Mutating a nanobody against a phytocyanin domain

The target is a phytocyanin domain, a cupredoxin from Asteroideae: MTPFNFNMLMFMAMLVAPMALATQHVVGDNDGWSNPRYPEFYAEWASLHTFNVGDTLFFNFTKEAHDVAEVPQEAYDQCHTEGAKVIIKSAGAVKLTSCGAHHYISTRKGDCETHQKVALYVQPSSV

The starting binder is a nanobody of 121 residues: QVQLVESGGGSVQAGGSLRLSCAASGYVPSIGVMAWFRQAPGKGDERVAVIFIRSGRTNYADSVKGRFTISQDNAKNTVYLQMNSLKPEDTALYYCASLRFVVGRLIPDNWGQGTQVTVSS

Predicted structure:
């Protein structure tokens, strides 16, 4: 067995394994970050992904149309935007740096109430 | 109580096809998400297919993508798993479950007893 064959296998494994361990998740896939067509859209999206510390969320939206704020569960449930920590105001990535539940909303008028919000659970490190 | 009953399992040679059914009875209108799981000997459970009843959205494990299809017949409160191009590694106890959302995750709520699928080479 030559080193080339081992390197080719390691190369393919590295491409798959690192992508599986440090993934960028495009929120809403091709639909991006917008008022969803139905209330469950982002909940469905989130439920089909596994989120790990070190992954990123990419929120794709037109500048000034929406934003992204991370909020506590109560503010998420009630769509309370007062005091929300807005983390991006244009399309961009958000890094997942802690495990546990995370709640994101758009604070623009009507967005959260039309279910432009997503809750997800970030797995603990090394599990 | 929701009851889920699987059927359609059996033995088939590699390359064959089977269609599993999962009939729901009881308080069915509250079920929003259905899934098929499998448990192979000596292995943990694998969620192979998911269907969101209201939206029709589906999702598949990489191991079965392109070969298995989940579908629904809401008039019969039944979910199906069409399994094509079966391989020996598809041998498992297949069972359906209803799922609910918890913090952006899907958590099993009700389970069927399962139906055995055996694929010989």
């Amino acid at each position: 067995m030559t080193p080339f064959n081992f390197n080719m296998l390691m190369f393919m494994a590295m491409l798959v394994a690192p992508m599986a361990l440090a993934t960028q998740h495009v929120v809403g896939d091709n639909d991006g970050w917008s008022n969803p067509r139905y209330p469950e859209f982002y909940a469905e999206w989130a439920s089909l992904h596994t989120f790990n510390v070190g992954d990123t969320l990419f929120f794709n939206f037109t500048k000034e149309a929406h934003d992204v704020a991370e909020v506590p569960q109560e503010a998420y449930d009630q769509c309370h935007t007062e005091g929300a920590k807005v983390i991006i105001k244009s399309a961009g990535a958000v890094k997942l740096t802690s495990c546990g539940a995370h709640h994101y909303i758009s604070t623009r008028k009507g967005d959260c109430e039309t279910h432009q919000k997503v809750a997800l659970y970030v797995q603990p490190s090394s599990v | 109580q929701v009851q889920l009953v699987e059927s359609g399992g059996g033995s088939v040679q590699a390359g064959g096809s089977l269609r599993l059914s999962c009939a729901a009875s009881g308080y069915v209108p509250s079920i929003g998400v259905m899934a098929w799981f499998r448990q192979a000997p000596g292995k943990g459970d694998e969620r192979v297919a998911v269907i969101f009843i209201r939206s029709g959205r589906t999702n598949y494990a990489d191991s079965v993508k392109g070969r298995f299809t989940i579908s629904q017949d809401n008039a019969k409160n039944t979910v199906y798993l069409q399994m094509n191009s079966l391989k020996p590694e598809d041998t498992a106890l297949y069972y359906c479950a209803s799922l609910r959302f918890v913090v952006g995750r899907l958590i099993p709520d009700n389970w069927g007893q399962g139906t055995q699928v055996t694929v010989s080479s």

The site on the target combines a helical stretch, from E40 to L48, with the loop residue Y38 and neighboring strands carrying A101 and Y121. The binder's CDR2 loop faces the helix, while CDR3 spans helix and strands. Numbering is sequential along each chain and follows no antibody scheme, and every mutation is in the binder. All structures and outcomes here are computed predictions, and none has been measured.

1. We begin with S to R at position 55 and R to K at position 105. The calculation disfavors the pair. Binder S55 lies against target Y38 and hydrogen-bonds to target E44. Arginine instead forms a salt bridge with E44, while the binder's R57 loses its own, suggesting that the two compete for one carboxylate. The lysine gives up contact with target Y121. We keep the starting design.

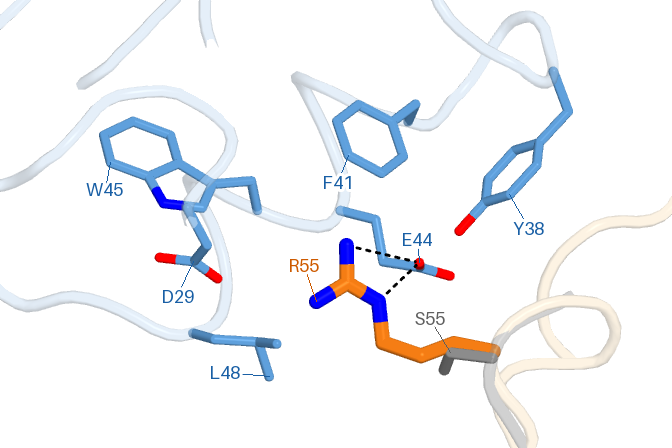
S to R at position 55, old binder laid onto the new pose, with the old side chain gray, the new one orange and target residues, including Y38 and E44, blue. The close-ups each come from a single predicted structure, whose polar contacts are dashed; the discussion ignores those that don't recur across predictions.

2. Next come R to V at position 54 and R to Q at position 105. This step is favored. Valine gives up a salt bridge with target E40, and glutamine stays against target Y121. Meanwhile the binder's V103 settles against target A119 and L120 and forms a backbone hydrogen bond with Y121. That closer fit to the strand may outweigh the lost charge pair. Both mutations carry forward into the best design so far.

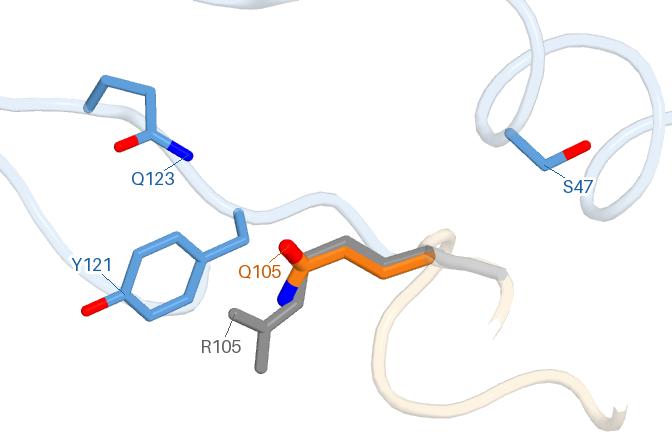
R to Q at position 105, with target S47, Y121 and Q123.

3. We try R to S at position 57 and G to T at position 104. The result is strongly disfavored. Binder R57, which now pairs with target D29 and rests on L48, gives way to a serine that hydrogen-bonds to target Y38 and E44. Threonine trades glycine's backbone bond with target S47 for contacts along A119 to Y121. Binder V103 loses much of its packing there, as though crowded out.

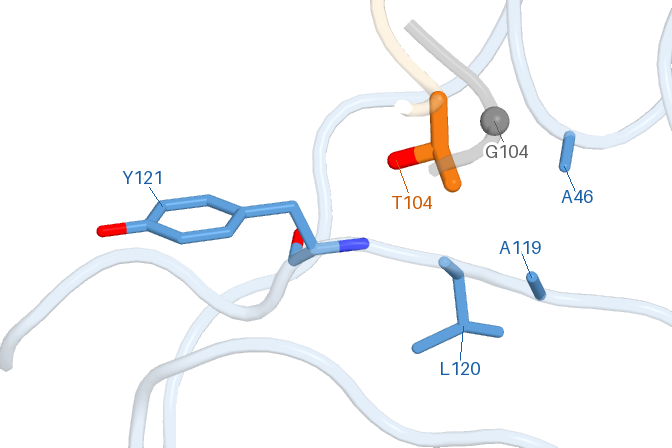
G to T at position 104, with target A46, A119, L120 and Y121.

4. This step makes I to H at position 31 and F to L at position 101. The calculation is indifferent, so neither is kept. Position 31 has no steady contact before or after. Leucine covers the same target residues as phenylalanine, A43, E44 and S47, so a ring seems unnecessary there. Binder R57 gains helix contacts while V103 loses strand contacts, and these may cancel.

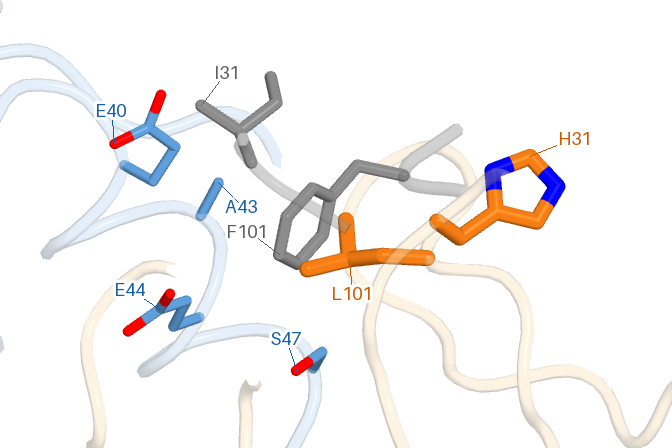
F to L at position 101 and I to H at position 31, with target E40, A43, E44 and S47.

5. Now take S to R at position 55 with R to K at position 57. The calculation strongly disfavors them. The new arginine reaches target E40 but loses serine's hydrogen bond to E44. The lysine drops the salt bridge with target D29 and only grazes E44 and L48, and the binder shifts. Adding positive charge near this acidic helix is apparently not enough.

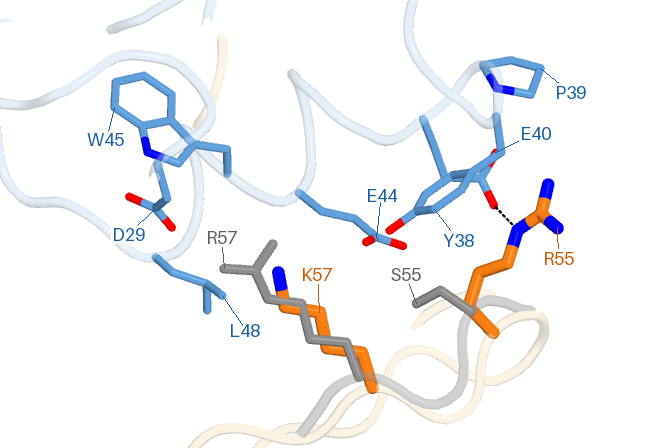
S to R at position 55 and R to K at position 57, with target residues including D29, Y38, E40 and E44.

6. We combine N to R at position 59 with G to P at position 104, and the pair is heavily disfavored. Position 59 stays on target L48. Proline, which has no backbone amide hydrogen, lies against target A119, L120 and Y121 without glycine's bond to S47. Binder F101 and V103 both lose contacts, suggesting that the rigid ring distorts CDR3.

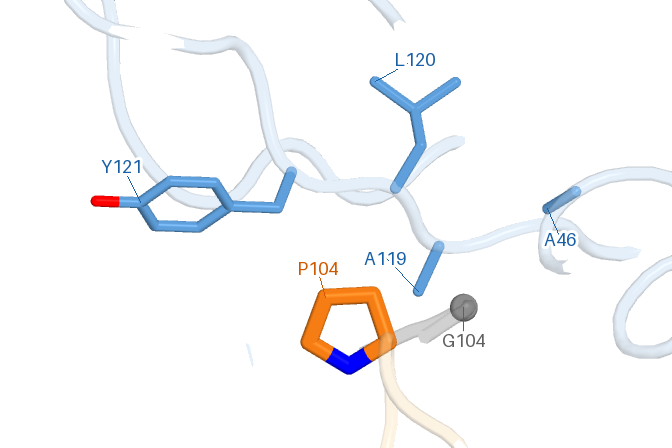
G to P at position 104, with target A46, A119, L120 and Y121.

7. Here the mutations are F to W at position 101 and V to L at position 103. They are strongly disfavored. Tryptophan covers the same helix residues as before. Leucine, however, loses all of valine's strand contacts, including the backbone bond with target Y121, and binder G104 lets go of target S47. Valine's compact, beta-branched shape suits an extended backbone, which may be what this spot needs.

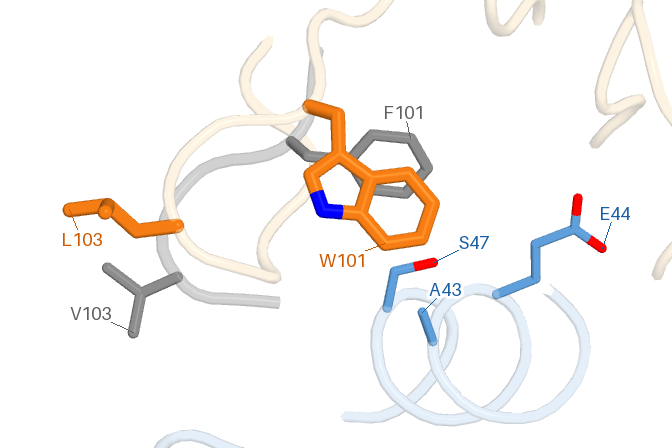
F to W at position 101 and V to L at position 103, old binder laid onto the new pose, with target A43, E44 and S47.

8. The next step pairs R to Y at position 57 with F to I at position 101. It comes out about level and is not adopted. Tyrosine loses the salt bridge with target D29 but still leans on L48, so bulk may partly substitute for charge. Isoleucine keeps the contacts with target A43, E44 and S47, although binder V103 no longer packs against target Y121.

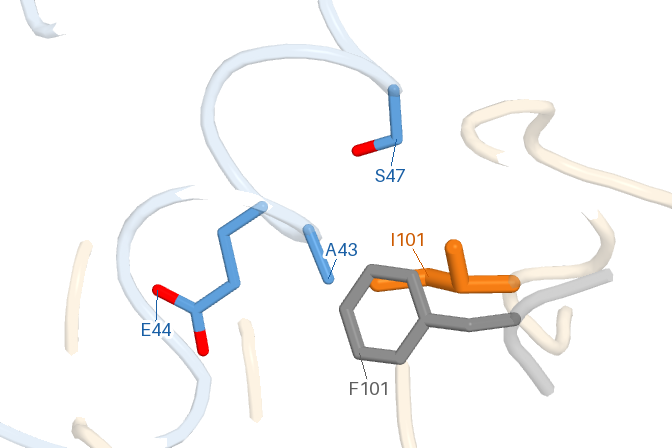
F to I at position 101, with target A43, E44 and S47.

9. We turn to I to Y at position 31 and L to H at position 106. These are disfavored by a wide margin. Beforehand, binder L106 rests on target S47 and I31 has no steady contact. The variant cannot be placed reliably on the target, so contacts cannot tell us which mutation matters.

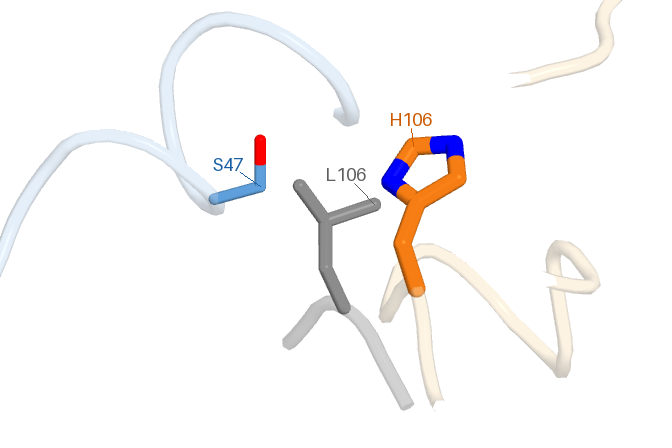
L to H at position 106, variant laid onto the earlier pose, with target S47.

10. Consider P to S at position 29 and V to R at position 54. The calculation disfavors this step. Neither position holds a steady contact before or after, so the arginine does not recover its salt bridge. Binder R57 gains helix contacts, but V103 loses target A101, L120 and the backbone bond with Y121. The effect looks indirect, perhaps passing through loop shape.

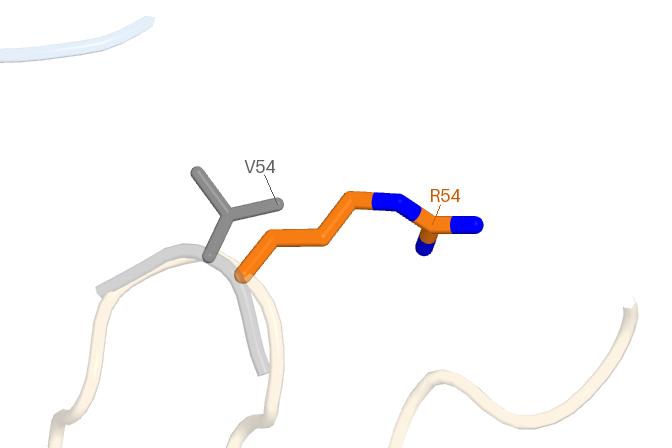
V to R at position 54, with no target residue close enough to draw.

11. With F to T at position 52 and V to W at position 103, the design is strongly disfavored. Threonine still touches target E44 and L48, as phenylalanine does, but the binder sits differently and tryptophan keeps none of valine's hold on the strands. As with leucine in step 7, the larger side chain may simply not fit.

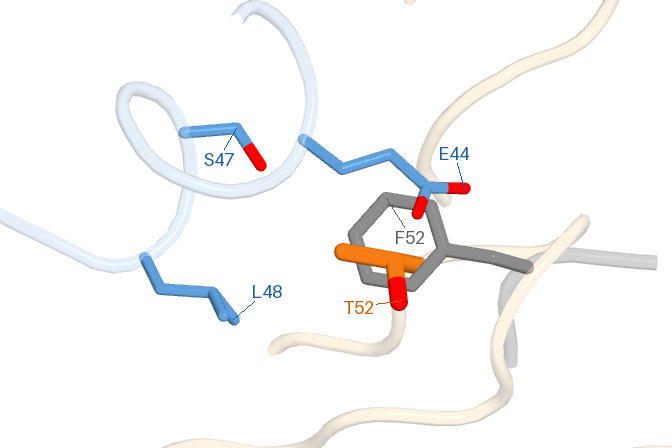
F to T at position 52, with target E44, S47 and L48.

12. Next are F to G at position 52 and F to L at position 101. The calculation heavily disfavors them. Glycine hardly reaches target E44 and L48, the binder takes a different pose, and leucine ends up on target E40. Since leucine is tolerated in step 4, the loss of the hydrophobic ring at position 52 is the likelier cause.

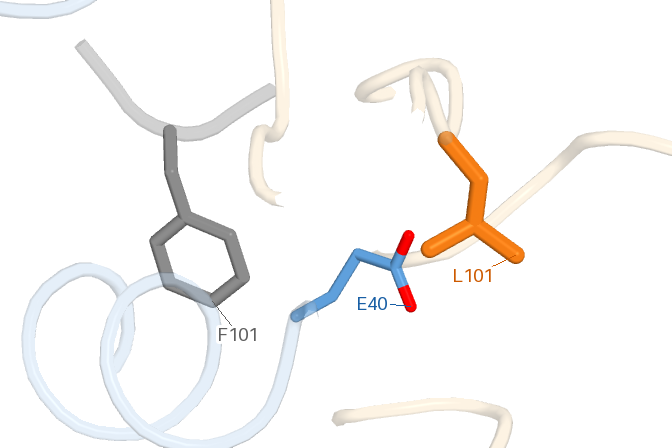
F to L at position 101, old binder laid onto the new pose, with target E40.

13. We test F to I at position 52 with G to L at position 104. This is strongly disfavored, and no trustworthy pose emerges. The original residues supply packing against target E44 and L48 and a backbone bond with S47. Either mutation could be responsible, though the result agrees with steps 3 and 6, which also replace the glycine.

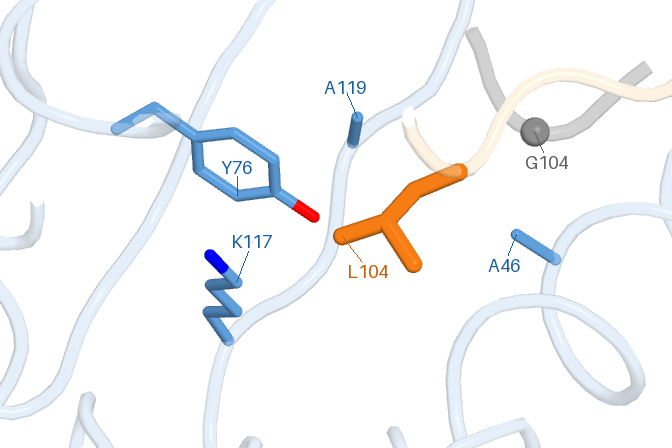
G to L at position 104, variant laid onto the earlier pose, with target A46, Y76, K117 and A119.

14. This step brings S to D at position 55 and Q to K at position 105. It is sharply disfavored. Without a dependable pose, we can only reason from the old contacts. Aspartate would put a negative charge beside target E44, serine's hydrogen-bond partner, and lysine might lose target Y121, as it does in step 1.

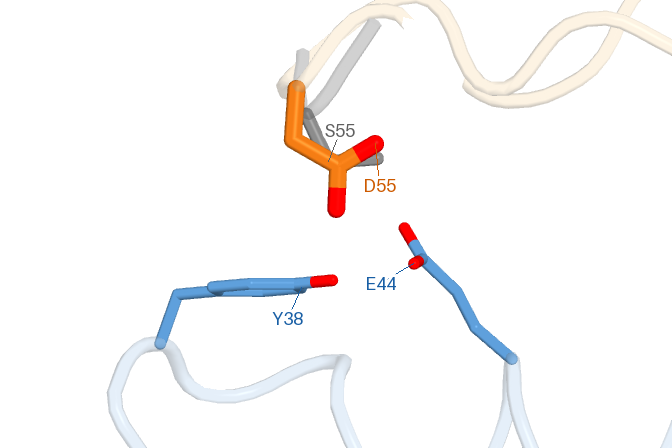
S to D at position 55, variant laid onto the earlier pose, with target Y38 and E44.

15. In CDR1, we make P to F at position 29 and G to P at position 32. The calculation favors the pair. Neither position has a steady target contact before or after, yet binder V54 now meets target Y38, and binder F101 extends to target E40. Moving a proline and removing a glycine may reshape CDR1 and adjust the neighboring loops. Both mutations join the best design so far.

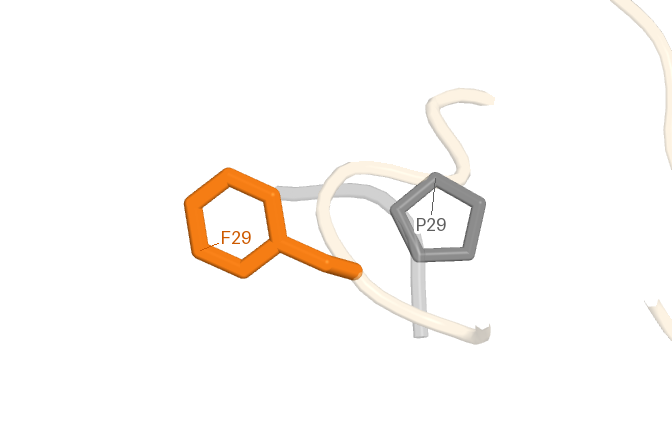
P to F at position 29, old binder laid onto the new pose, with no target residue close enough to draw.

16. Now come V to R at position 54 and Q to R at position 105, restoring the starting residues. The calculation shows no real preference. Binder R54 keeps target Y38 and adds a salt bridge with E40, while position 105 stays on target Y121. The advantage seen in step 2 therefore seems to depend on the surrounding sequence. Valine and glutamine remain.

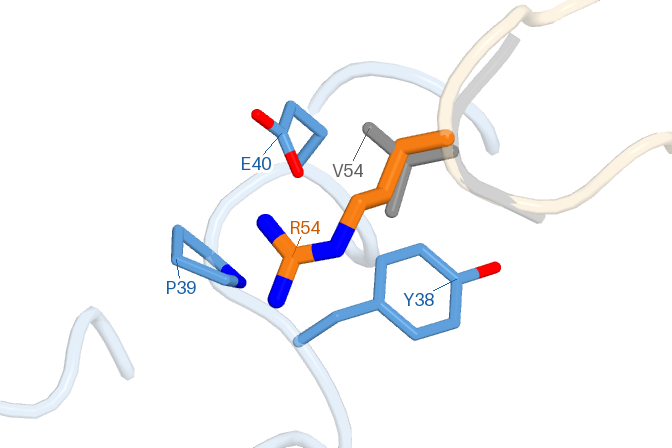
V to R at position 54, with target Y38, P39 and E40.

17. We try V to T at position 28 and N to V at position 59, and this step is favored. Position 28 makes no steady contact either way, and valine only brushes target L48, where asparagine rests against it. Nearby, binder R57 gains a salt bridge with target E44. That may explain the gain, though neither mutation can be credited alone. Both carry forward.

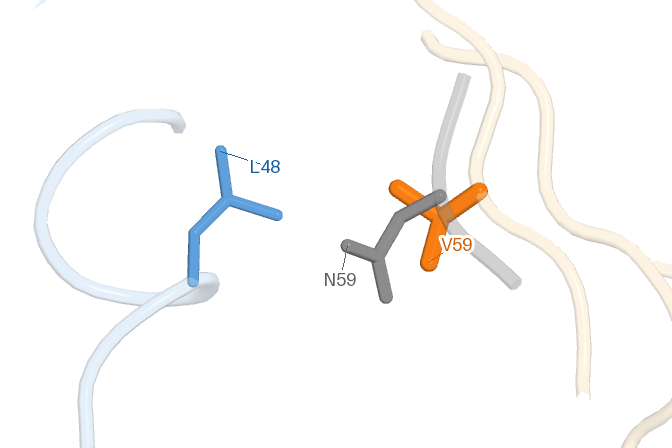
N to V at position 59, with target L48.

18. Take R to A at position 57 with F to L at position 101. The calculation strongly disfavors the combination. Alanine loses both the salt bridge with target E44 and the packing against L48. Leucine holds target A43, E44 and S47 but not E40, and binder V54 and V103 also lose contacts. Given step 4, the alanine is the likelier cause.

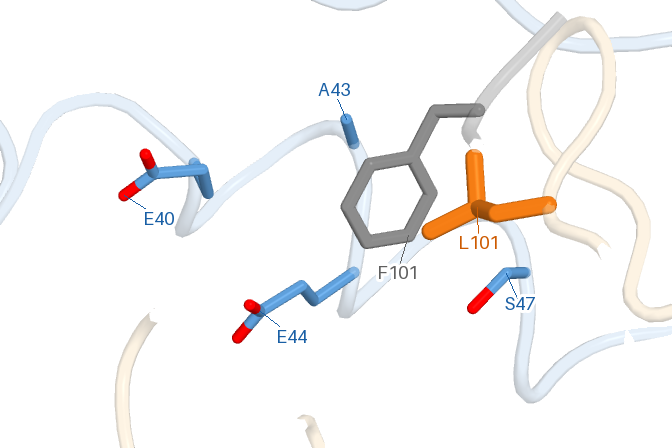
F to L at position 101, with target E40, A43, E44 and S47.

The overall best design comes from step 17 and carries the new residues T28, F29, P32, V54, V59 and Q105. The calculation strongly favors it over the start and predicts its interface with confidence.

Its sequence is: QVQLVESGGGSVQAGGSLRLSCAASGYTFSIPVMAWFRQAPGKGDERVAVIFIVSGRTVYADSVKGRFTISQDNAKNTVYLQMNSLKPEDTALYYCASLRFVVGQLIPDNWGQGTQVTVSS

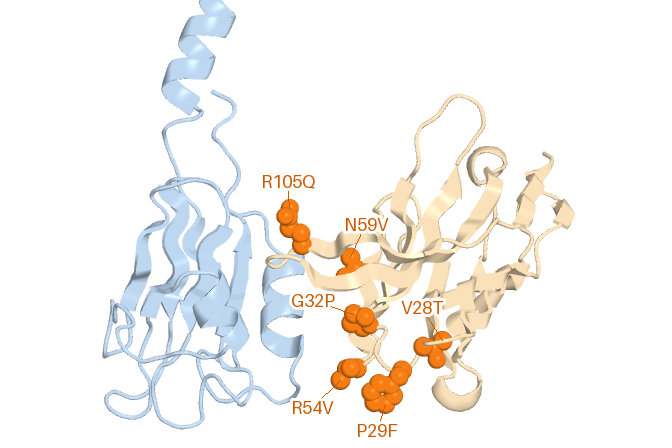
The whole final complex, with the target pale blue, the binder pale orange and side chains that differ from the start as orange spheres.

So what does this target want? Because the mutations come in pairs, preferences at single positions are inferences. Against the target's helix, the predictions favor hydrophobic cover from binder F52 and F101, with leucine or isoleucine tolerated at 101 in some combinations. They favor a small hydrogen-bonding serine at binder position 55, and at 57 an arginine that pairs with target E44 while lying on L48. Tyrosine is tolerated there in one step.

Along the target's strands, the predictions favor the binder's compact V103, whose backbone bonds to target Y121, followed by G104, whose backbone bonds to target S47 and A119. Binder Q105 or R105 rests on target Y121, and binder L106 on target S47. CDR1 appears to matter even without steady contact.

The predictions disfavor designs that enlarge binder positions 103 or 104, remove the ring at 52, put a charge at 55, shorten 57 to serine or alanine, or place lysine at 57 or 105. Overall, they favor keeping helix packing and strand backbone bonds together, and an extra salt bridge is no guarantee of a gain.